Interviewer: The target is a thioredoxin-like fold domain-containing protein from Thermoproteaceae: MDIEVFVHPTCSTCHALLQRLHRWGLMDKVRIIDTSRDPYMAIERGVRSVPSIFINGELMFAGIIDFNELHAILTGSNKPSQSVEEDELIQAFLRGVLDSVATALWLYVNEDCSALLRDEKTLKAMMGIGDEELRRFIKSAAKMDCSALVSRNEESFLRVIATNFTREVYWVLGAMKWENVGRLYTRESLAHWMIVRSALGRVGLRPHRLSEPVFSSKVAKVQDYLGRNFDELMSKVIKEQEEIAKDWPKLV

The starting nanobody is: QVQLVESGGGSVQPGESLRLSCQASGRTFYISAMAWYRQAPGKQRELVARIDSSRYIYYGDSAWGRFTISRDNTRNTVYLQMTSLNVEDTAVYYCNGESSNYAAYLDEDEYWGRGTQVTVSS

Predicted starting complex, target first:
């Protein structure tokens, strides 16, 4: 089995993946390609996101990684797991949404699960489930109150959104305090950022106007959350990025 | 964030059984798989068994046929039932929890317990 893993040193998901492969004792099962060193190999293979995993020359995972399926592929499943309960499927969906800032923003802003539920390939990958579980989930999700799901989990959505905003500030401006960032990133700039980041490739969000009360309220909530949490998040992002830089030569 | 607490270790004679427990507390929503590792003196830590939330159980060669991993999601607890123990099973056993990608953005990508000693001696 020929397994190729494309990574980049700025990618925190790539770092988590490499650390898991190491702890699982499976680093010898894969070939790691660092796209910062071998960009032509990534271009030649059509790699558009990291991490990307090819198995026998075919793209298996891109950006969204099913770690449980990856582990099973690399080790061979010894026994089937117990059956997945309906509430575990809802939790898997929520975790999958929160694992991507684009998907999290899409759902937070729109409170409409229907577009995600129609994209069965993406849904299966982000939930890390098989075809039988997916069919069961889609049936039950047709009755799901998506607005209620978002409101019950608002803190998790705000934290994902704010974390990724803080990473982007760090990448562009370095270590910053909210006092200064809040002056640079107006409410209008934040709204723009939220719309741009919520796009899902070629099937993006309909743009919301800042005059719409629901969207305006969501922007205000993100801004307020940043005001309360940005400095703590920045400290964690700095630590995260320093650990990645330190570990990377040992893992790649 | 997440704390993992092992229990159930101890000293036994060859052929006997032990059941290890690992209870997770804190922000456990983000745990997508749990595992048992072990480390004997002078050896590298090795994966004994792994159970994910939905589909797969894995047993390492040392555990195959003798150990059973199970999970109680209502108590956030994973168990390792060990039978037919022998002296080679003597080690510190560690509970491990793997985070979802979301949690790895800010917090730890995995969590470890302090370990529980298992000693098998005749």

Designer: Every structure and binding change here is computed, not measured.

Interviewer: Step one is R27L+D107N+E110N, numbered sequentially along the chain. The binder's Arg27 sits near the target's like-charged Arg159, while Asp107 and Glu110 form salt bridges to Lys236 and Arg23. My colleague expects weaker binding. Is that so?

Designer: Yes, predicted binding weakens, and no reliable pose emerges. Losing two salt bridges may outweigh relieving one repulsion. The starting design remains the incumbent.

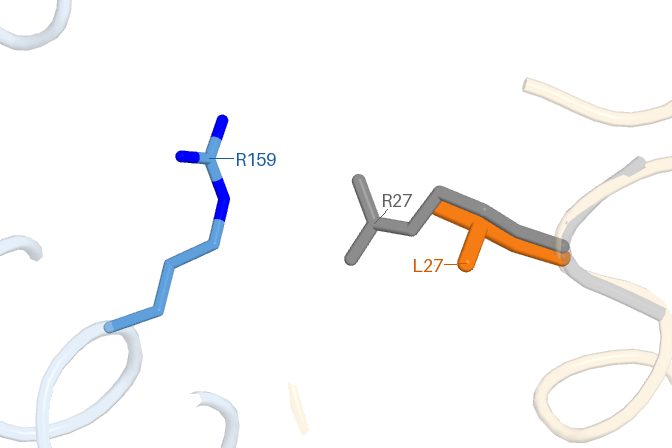
R27L beside the target's Arg159, with the old side chain gray, the new one orange and target residues blue. Here and below, any dashes link polar atoms that lie close in one sampled model; a bond that most other predictions lack is treated as absent in the text.

Interviewer: In CDR3, Tyr102 rests against the target's Leu98. Does Y102N disrupt association?

Designer: Yes, predicted association suffers, so the mutation is dropped. The placement becomes uncertain, perhaps because this design needs an aromatic ring hereabouts and small, polar asparagine cannot stand in.

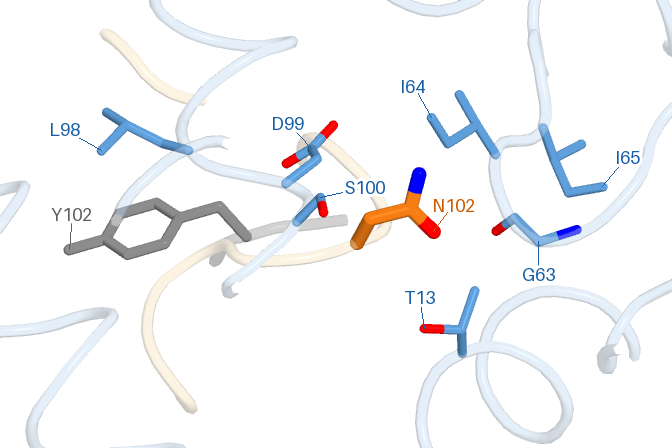
Y102N with target residues including Thr13, Leu98 and Asp99.

Interviewer: Ser54 in CDR2 only grazes the target's Gln82. Is S54G likely to gain or lose affinity?

Designer: It is predicted to gain, and becomes the incumbent. Gly54 merely brushes the target's Pro80 to Gln82, but the binder's Ala104 and Leu106 now meet Val160 and Val237. Glycine's flexibility may let the binder settle differently; the local contacts explain little.

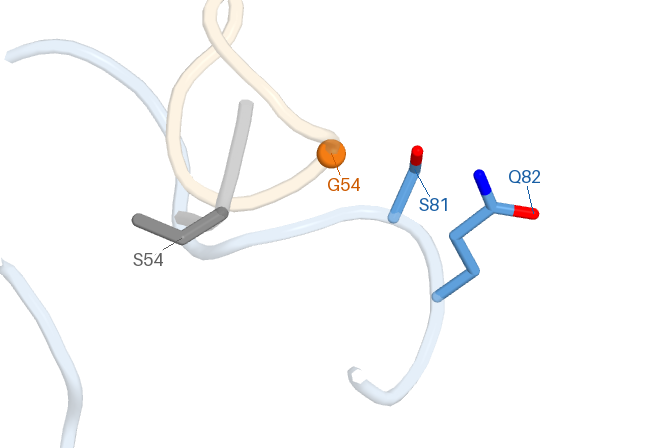
S54G near the target's Ser81 and Gln82.

Interviewer: Next is N101P+Y105D+L106I, all in CDR3. Asn101 hardly reaches the target, Tyr105 lies against its Ser156, Arg159 and Val160, and Leu106 against Thr163, Lys236, Val237 and Glu240. Is the change neutral?

Designer: Yes, roughly neutral in the prediction, so the incumbent stays. Pro101 gains packing on the target's Thr13, Ala16 and Phe67, but Asp105 only skims Arg159 and Ile106 loses Glu240. The binder's Ala103 also loses its backbone hydrogen bond to Arg167. Gains and losses plausibly cancel.

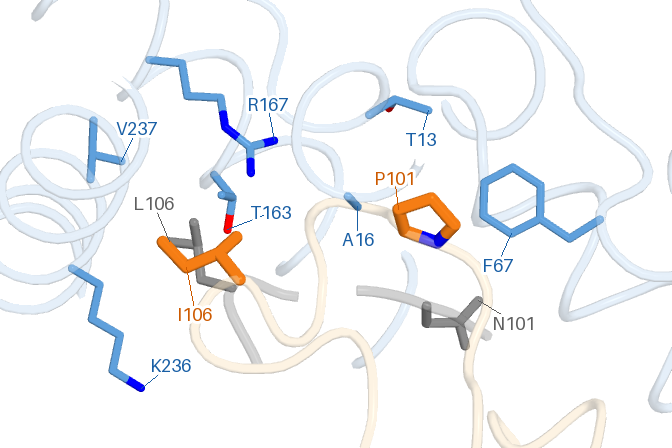
L106I and N101P with target residues including Thr13, Ala16, Phe67, Thr163 and Val237.

Interviewer: In CDR2, Arg55 forms a salt bridge with the target's Asp66 and hydrogen bonds to the backbone of Gly128 and Ile129. Tyr56 lies against Asn68 and Ala72. True or false: R55K+Y56W changes binding very little.

Designer: False; predicted binding deteriorates sharply, and both are discarded. No dependable pose remains. Lysine keeps the charge but lacks arginine's spread of hydrogen bond donors, and tryptophan may be too bulky. Either could be responsible.

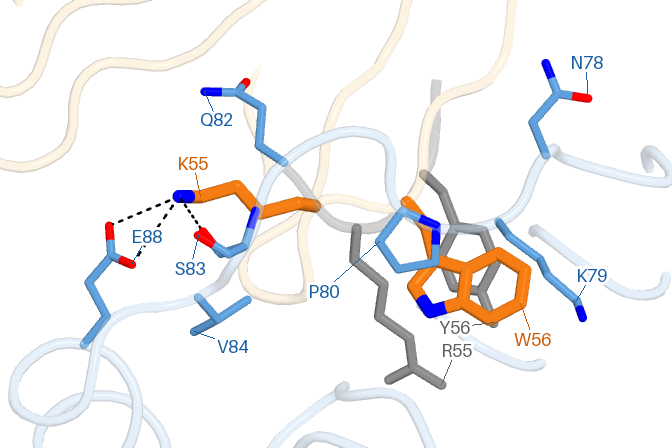
R55K and Y56W with target residues including Lys79, Gln82 and Val84.

Interviewer: Ser99 in CDR3 has a backbone hydrogen bond to the target's Arg20. My colleague suspects S99T binds more poorly than the incumbent. Does it?

Designer: No, it is predicted to bind more strongly and is carried forward. Thr99 makes the same bond, so the contacts offer no explanation. Its branched side chain might steady the loop.

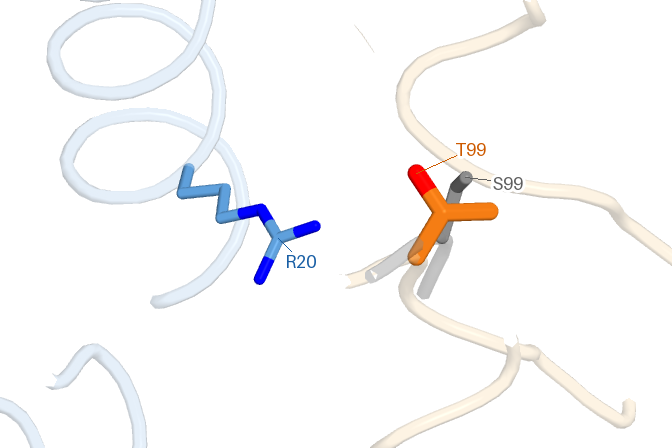
S99T beside the target's Arg20.

Interviewer: Now N101Y+Y102N+E110D. Asn101 is barely in contact, Tyr102 currently sits on the target's Thr13 and Ala16, and Glu110 pairs with Arg23. Does this disrupt association?

Designer: No, predicted association improves, and all three are kept. The pose shifts: Tyr101 hydrogen bonds to the target's Ser12 and covers Thr13 and Ala16, while Asn102 has no lasting contact. Asp110 retains the salt bridge, and framework Leu47 meets the target's Trp24. Tyr101 seems to take over its neighbour's job, which could explain why Y102N hurt alone but is tolerated here.

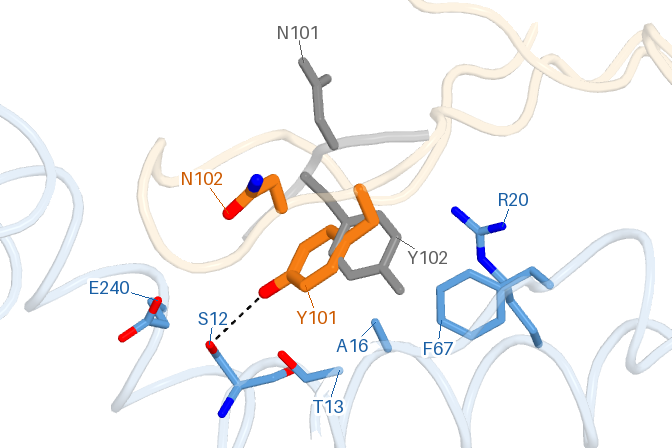
N101Y and Y102N with target residues including Ser12, Thr13, Ala16 and Phe67.

Interviewer: Consider S32D+G54K+D109Y. Ser32 in CDR1 has a backbone hydrogen bond to the target's Asn68, and Gly54 has no stable partner. Asp109 in CDR3 touches Ala16 and forms salt bridges with Arg20 and Arg23. Is affinity likely to rise or fall?

Designer: It is expected to rise, making this the incumbent. Tyr109 lies along the target's His15, Ala16 and Gln19, hydrogen bonding to His15 and the Ser12 backbone. Asp110 now pairs with both arginines, though the binder's Glu98 loses its salt bridge to Arg20 and Tyr101 gives up some contact. Asp32 keeps the backbone bond, and Lys54 touches Gln82, close to the like-charged Lys79. Broader coverage of the helix by Tyr109 is a plausible cause, but it is not isolated.

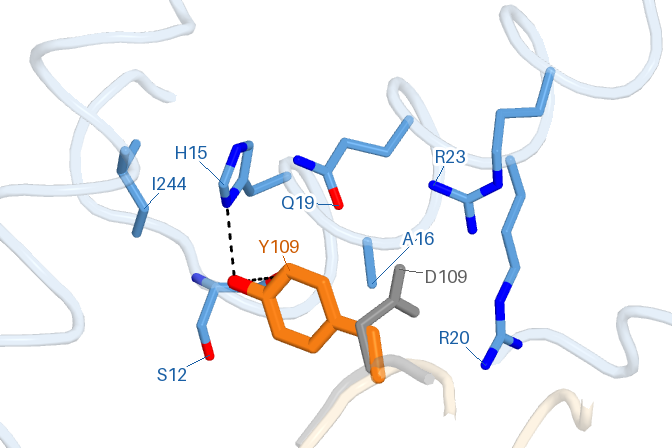
D109Y with target residues including Ser12, His15, Ala16, Gln19 and Arg20.

Interviewer: Asp32 holds that bond to Asn68, Tyr58 in CDR2 leans on the target's His71 and Thr75, and Tyr105 hydrogen bonds to Ser156 while lying against Arg159. Is D32N+Y58Q+Y105V neutral?

Designer: No, it is predicted to be strongly detrimental and is set aside. The complex has no trustworthy pose. Valine offers neither tyrosine's reach nor its hydroxyl, which may matter, although Asp32's charge and Tyr58's ring disappear too.

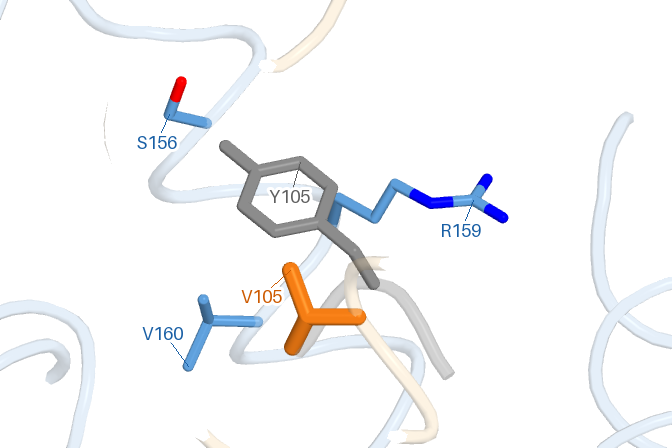
Y105V with the target's Ser156, Arg159 and Val160.

Interviewer: Y58F+E98A+Y105F alters the same two tyrosines, plus CDR3's Glu98, which touches the target's Arg20 and Trp24 and hydrogen bonds to the latter. True or false: binding changes very little.

Designer: False; modelled binding falls steeply, and the incumbent stands. Both rings survive, yet the binder cannot be placed with confidence. Phe105 and Ala98 lack the groups that bonded to the target's Ser156 and Trp24, so these polar contacts may be important.

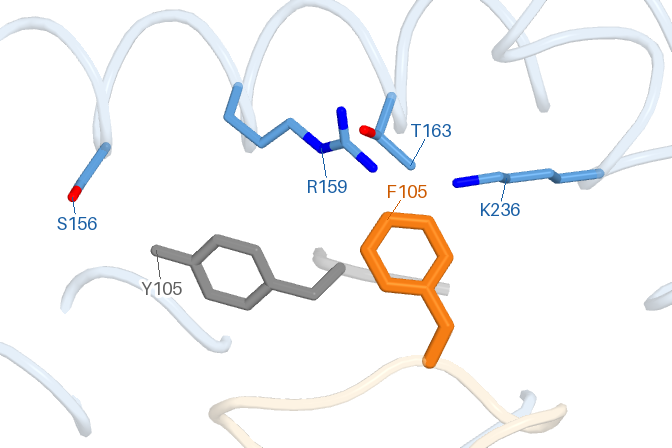
Y105F with the target's Ser156, Arg159, Thr163 and Lys236.

Interviewer: Then Y101F+A104I+D110G. Tyr101 hydrogen bonds to the target's Ser12. Ala104 touches Val160, its backbone bonding to Arg159 and Thr163, and Asp110 bridges Arg20 and Arg23. My colleague expects poorer binding. Do you agree?

Designer: Yes, the prediction is far poorer, so none is retained. Without a credible pose I can only infer why: a hydroxyl and two salt bridges go, and isoleucine may crowd a spot where the backbone approaches the target closely.

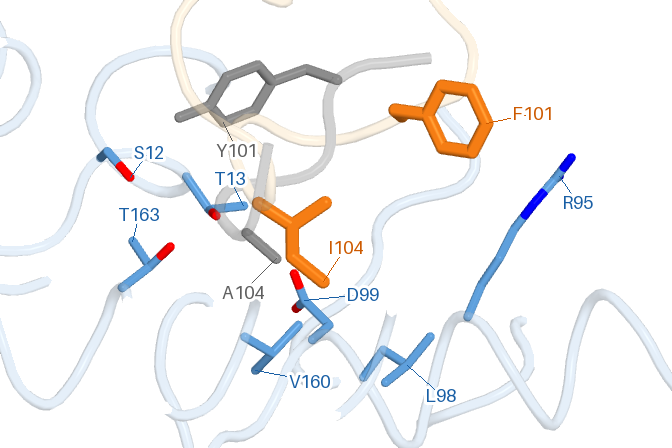
Y101F and A104I with target residues including Ser12, Thr13, Val160 and Thr163.

Interviewer: In CDR2, Asp52 sits against the target's Asn68 and Ser53 just grazes it, while Asp110 still pairs with the two arginines. Does D52E+S53D+D110G disrupt association?

Designer: Yes, severely in the prediction, and the incumbent is unchanged. The pose is unresolved. D110G appears in two large losses, which casts suspicion on removing that acid, but lengthening residue 52 and adding an adjacent charge could also hurt.

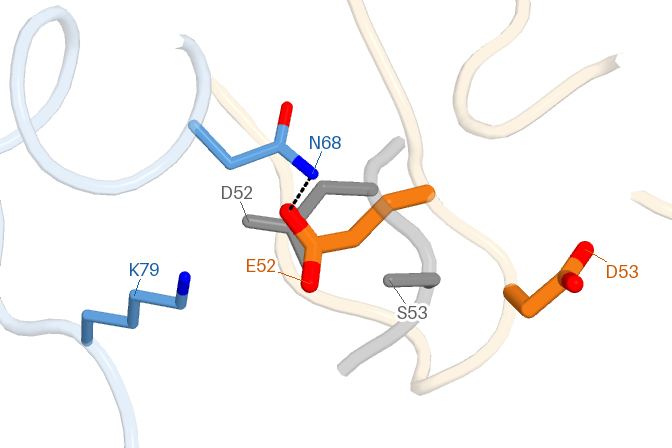
D52E and S53D with the target's Asn68 and Lys79.

Interviewer: Assess K54W+T99D+A104Q. Lys54 touches the target's Gln82 near Lys79, Thr99 bonds through its backbone to Arg20, and Ala104 nestles by Arg159, Val160 and Thr163. Does it gain or lose affinity?

Designer: It is predicted to lose heavily and goes no further. Trp54 finds extensive packing, including the target's Val84, Leu89 and Ile129, and Asp99 keeps the backbone bond. But Gln104 loses the bond to Arg159, and the binder's Tyr37, Leu47 and Glu98 lose packing on Arg23, Trp24 and Arg20 respectively. The larger side chains may draw the binder off that helix, costing more than the new contacts repay.

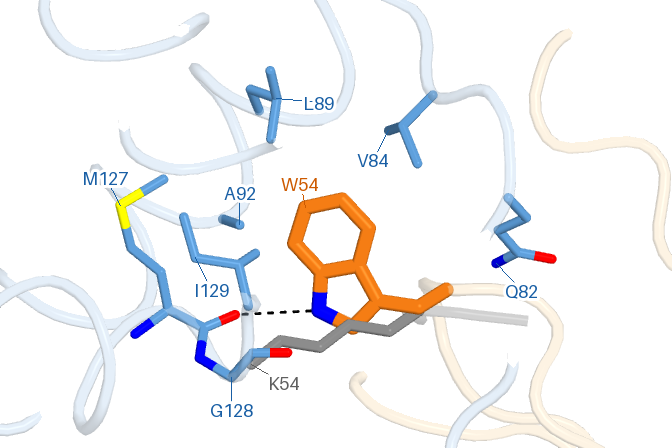
K54W with target residues including Gln82, Val84, Leu89 and Ile129.

Interviewer: Tyr30 in CDR1 has no persistent target contact, and Tyr58 rests on the target's His71 and Thr75. Is Y30L+Y58P neutral?

Designer: No, it is predicted to be beneficial, and both are kept. Neither new residue holds a steady contact, so any effect is probably indirect. The binder's Asp52 gains a hydrogen bond to Asn68, while Tyr56 leaves Asn78 and Lys79, and Arg55 comes near that lysine's like charge. Proline may reshape CDR2. Tyr58's packing appears dispensable, so its loss need not explain the earlier setbacks.

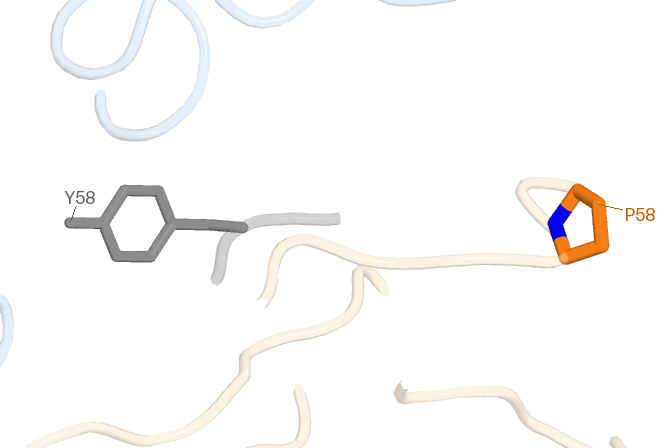
Y58P, with no target residue close enough to be drawn.

Interviewer: Which design is best overall?

Designer: That last one, with a confidently modelled interface and far better predicted binding than the start. It carries Y30L+S32D+S54K+Y58P+S99T+N101Y+Y102N+D109Y+E110D: QVQLVESGGGSVQPGESLRLSCQASGRTFLIDAMAWYRQAPGKQRELVARIDSKRYIPYGDSAWGRFTISRDNTRNTVYLQMTSLNVEDTAVYYCNGETSYNAAYLDEYDYWGRGTQVTVSS

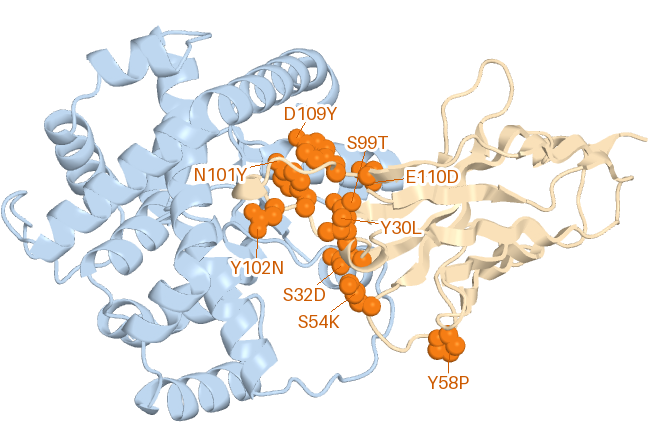
The final complex, target pale blue and binder pale orange, with side chains that differ from the start as orange spheres.

Interviewer: What does this target want from a binder?

Designer: The predictions favor close coverage of the target's Ser12 to Trp24 stretch. That means tyrosines at binder positions 101 and 109 for packing and hydrogen bonds, an acid at 110 facing Arg20 and Arg23, Glu98 bonding to Trp24, and threonine at 99. Framework Tyr37, Leu47 and Trp112 pack around the target's Arg23 and Trp24.

Against the target's Ser156 to Arg167 helix, they favor small Ala103 and Ala104 making backbone bonds, with Tyr105 and Leu106 alongside. The binder's Arg50, Asp52 and residue 32 backbone hold Asn68, and Arg55 pairs with Asp66.

They discourage removing the acids at 98 and 110, stripping the hydroxyls at 101 and 105, enlarging 104, or changing 55 and 56 together, although all of that comes from combined mutations. New packing is not favored when it costs the contacts around the target's Arg20, Arg23 and Trp24.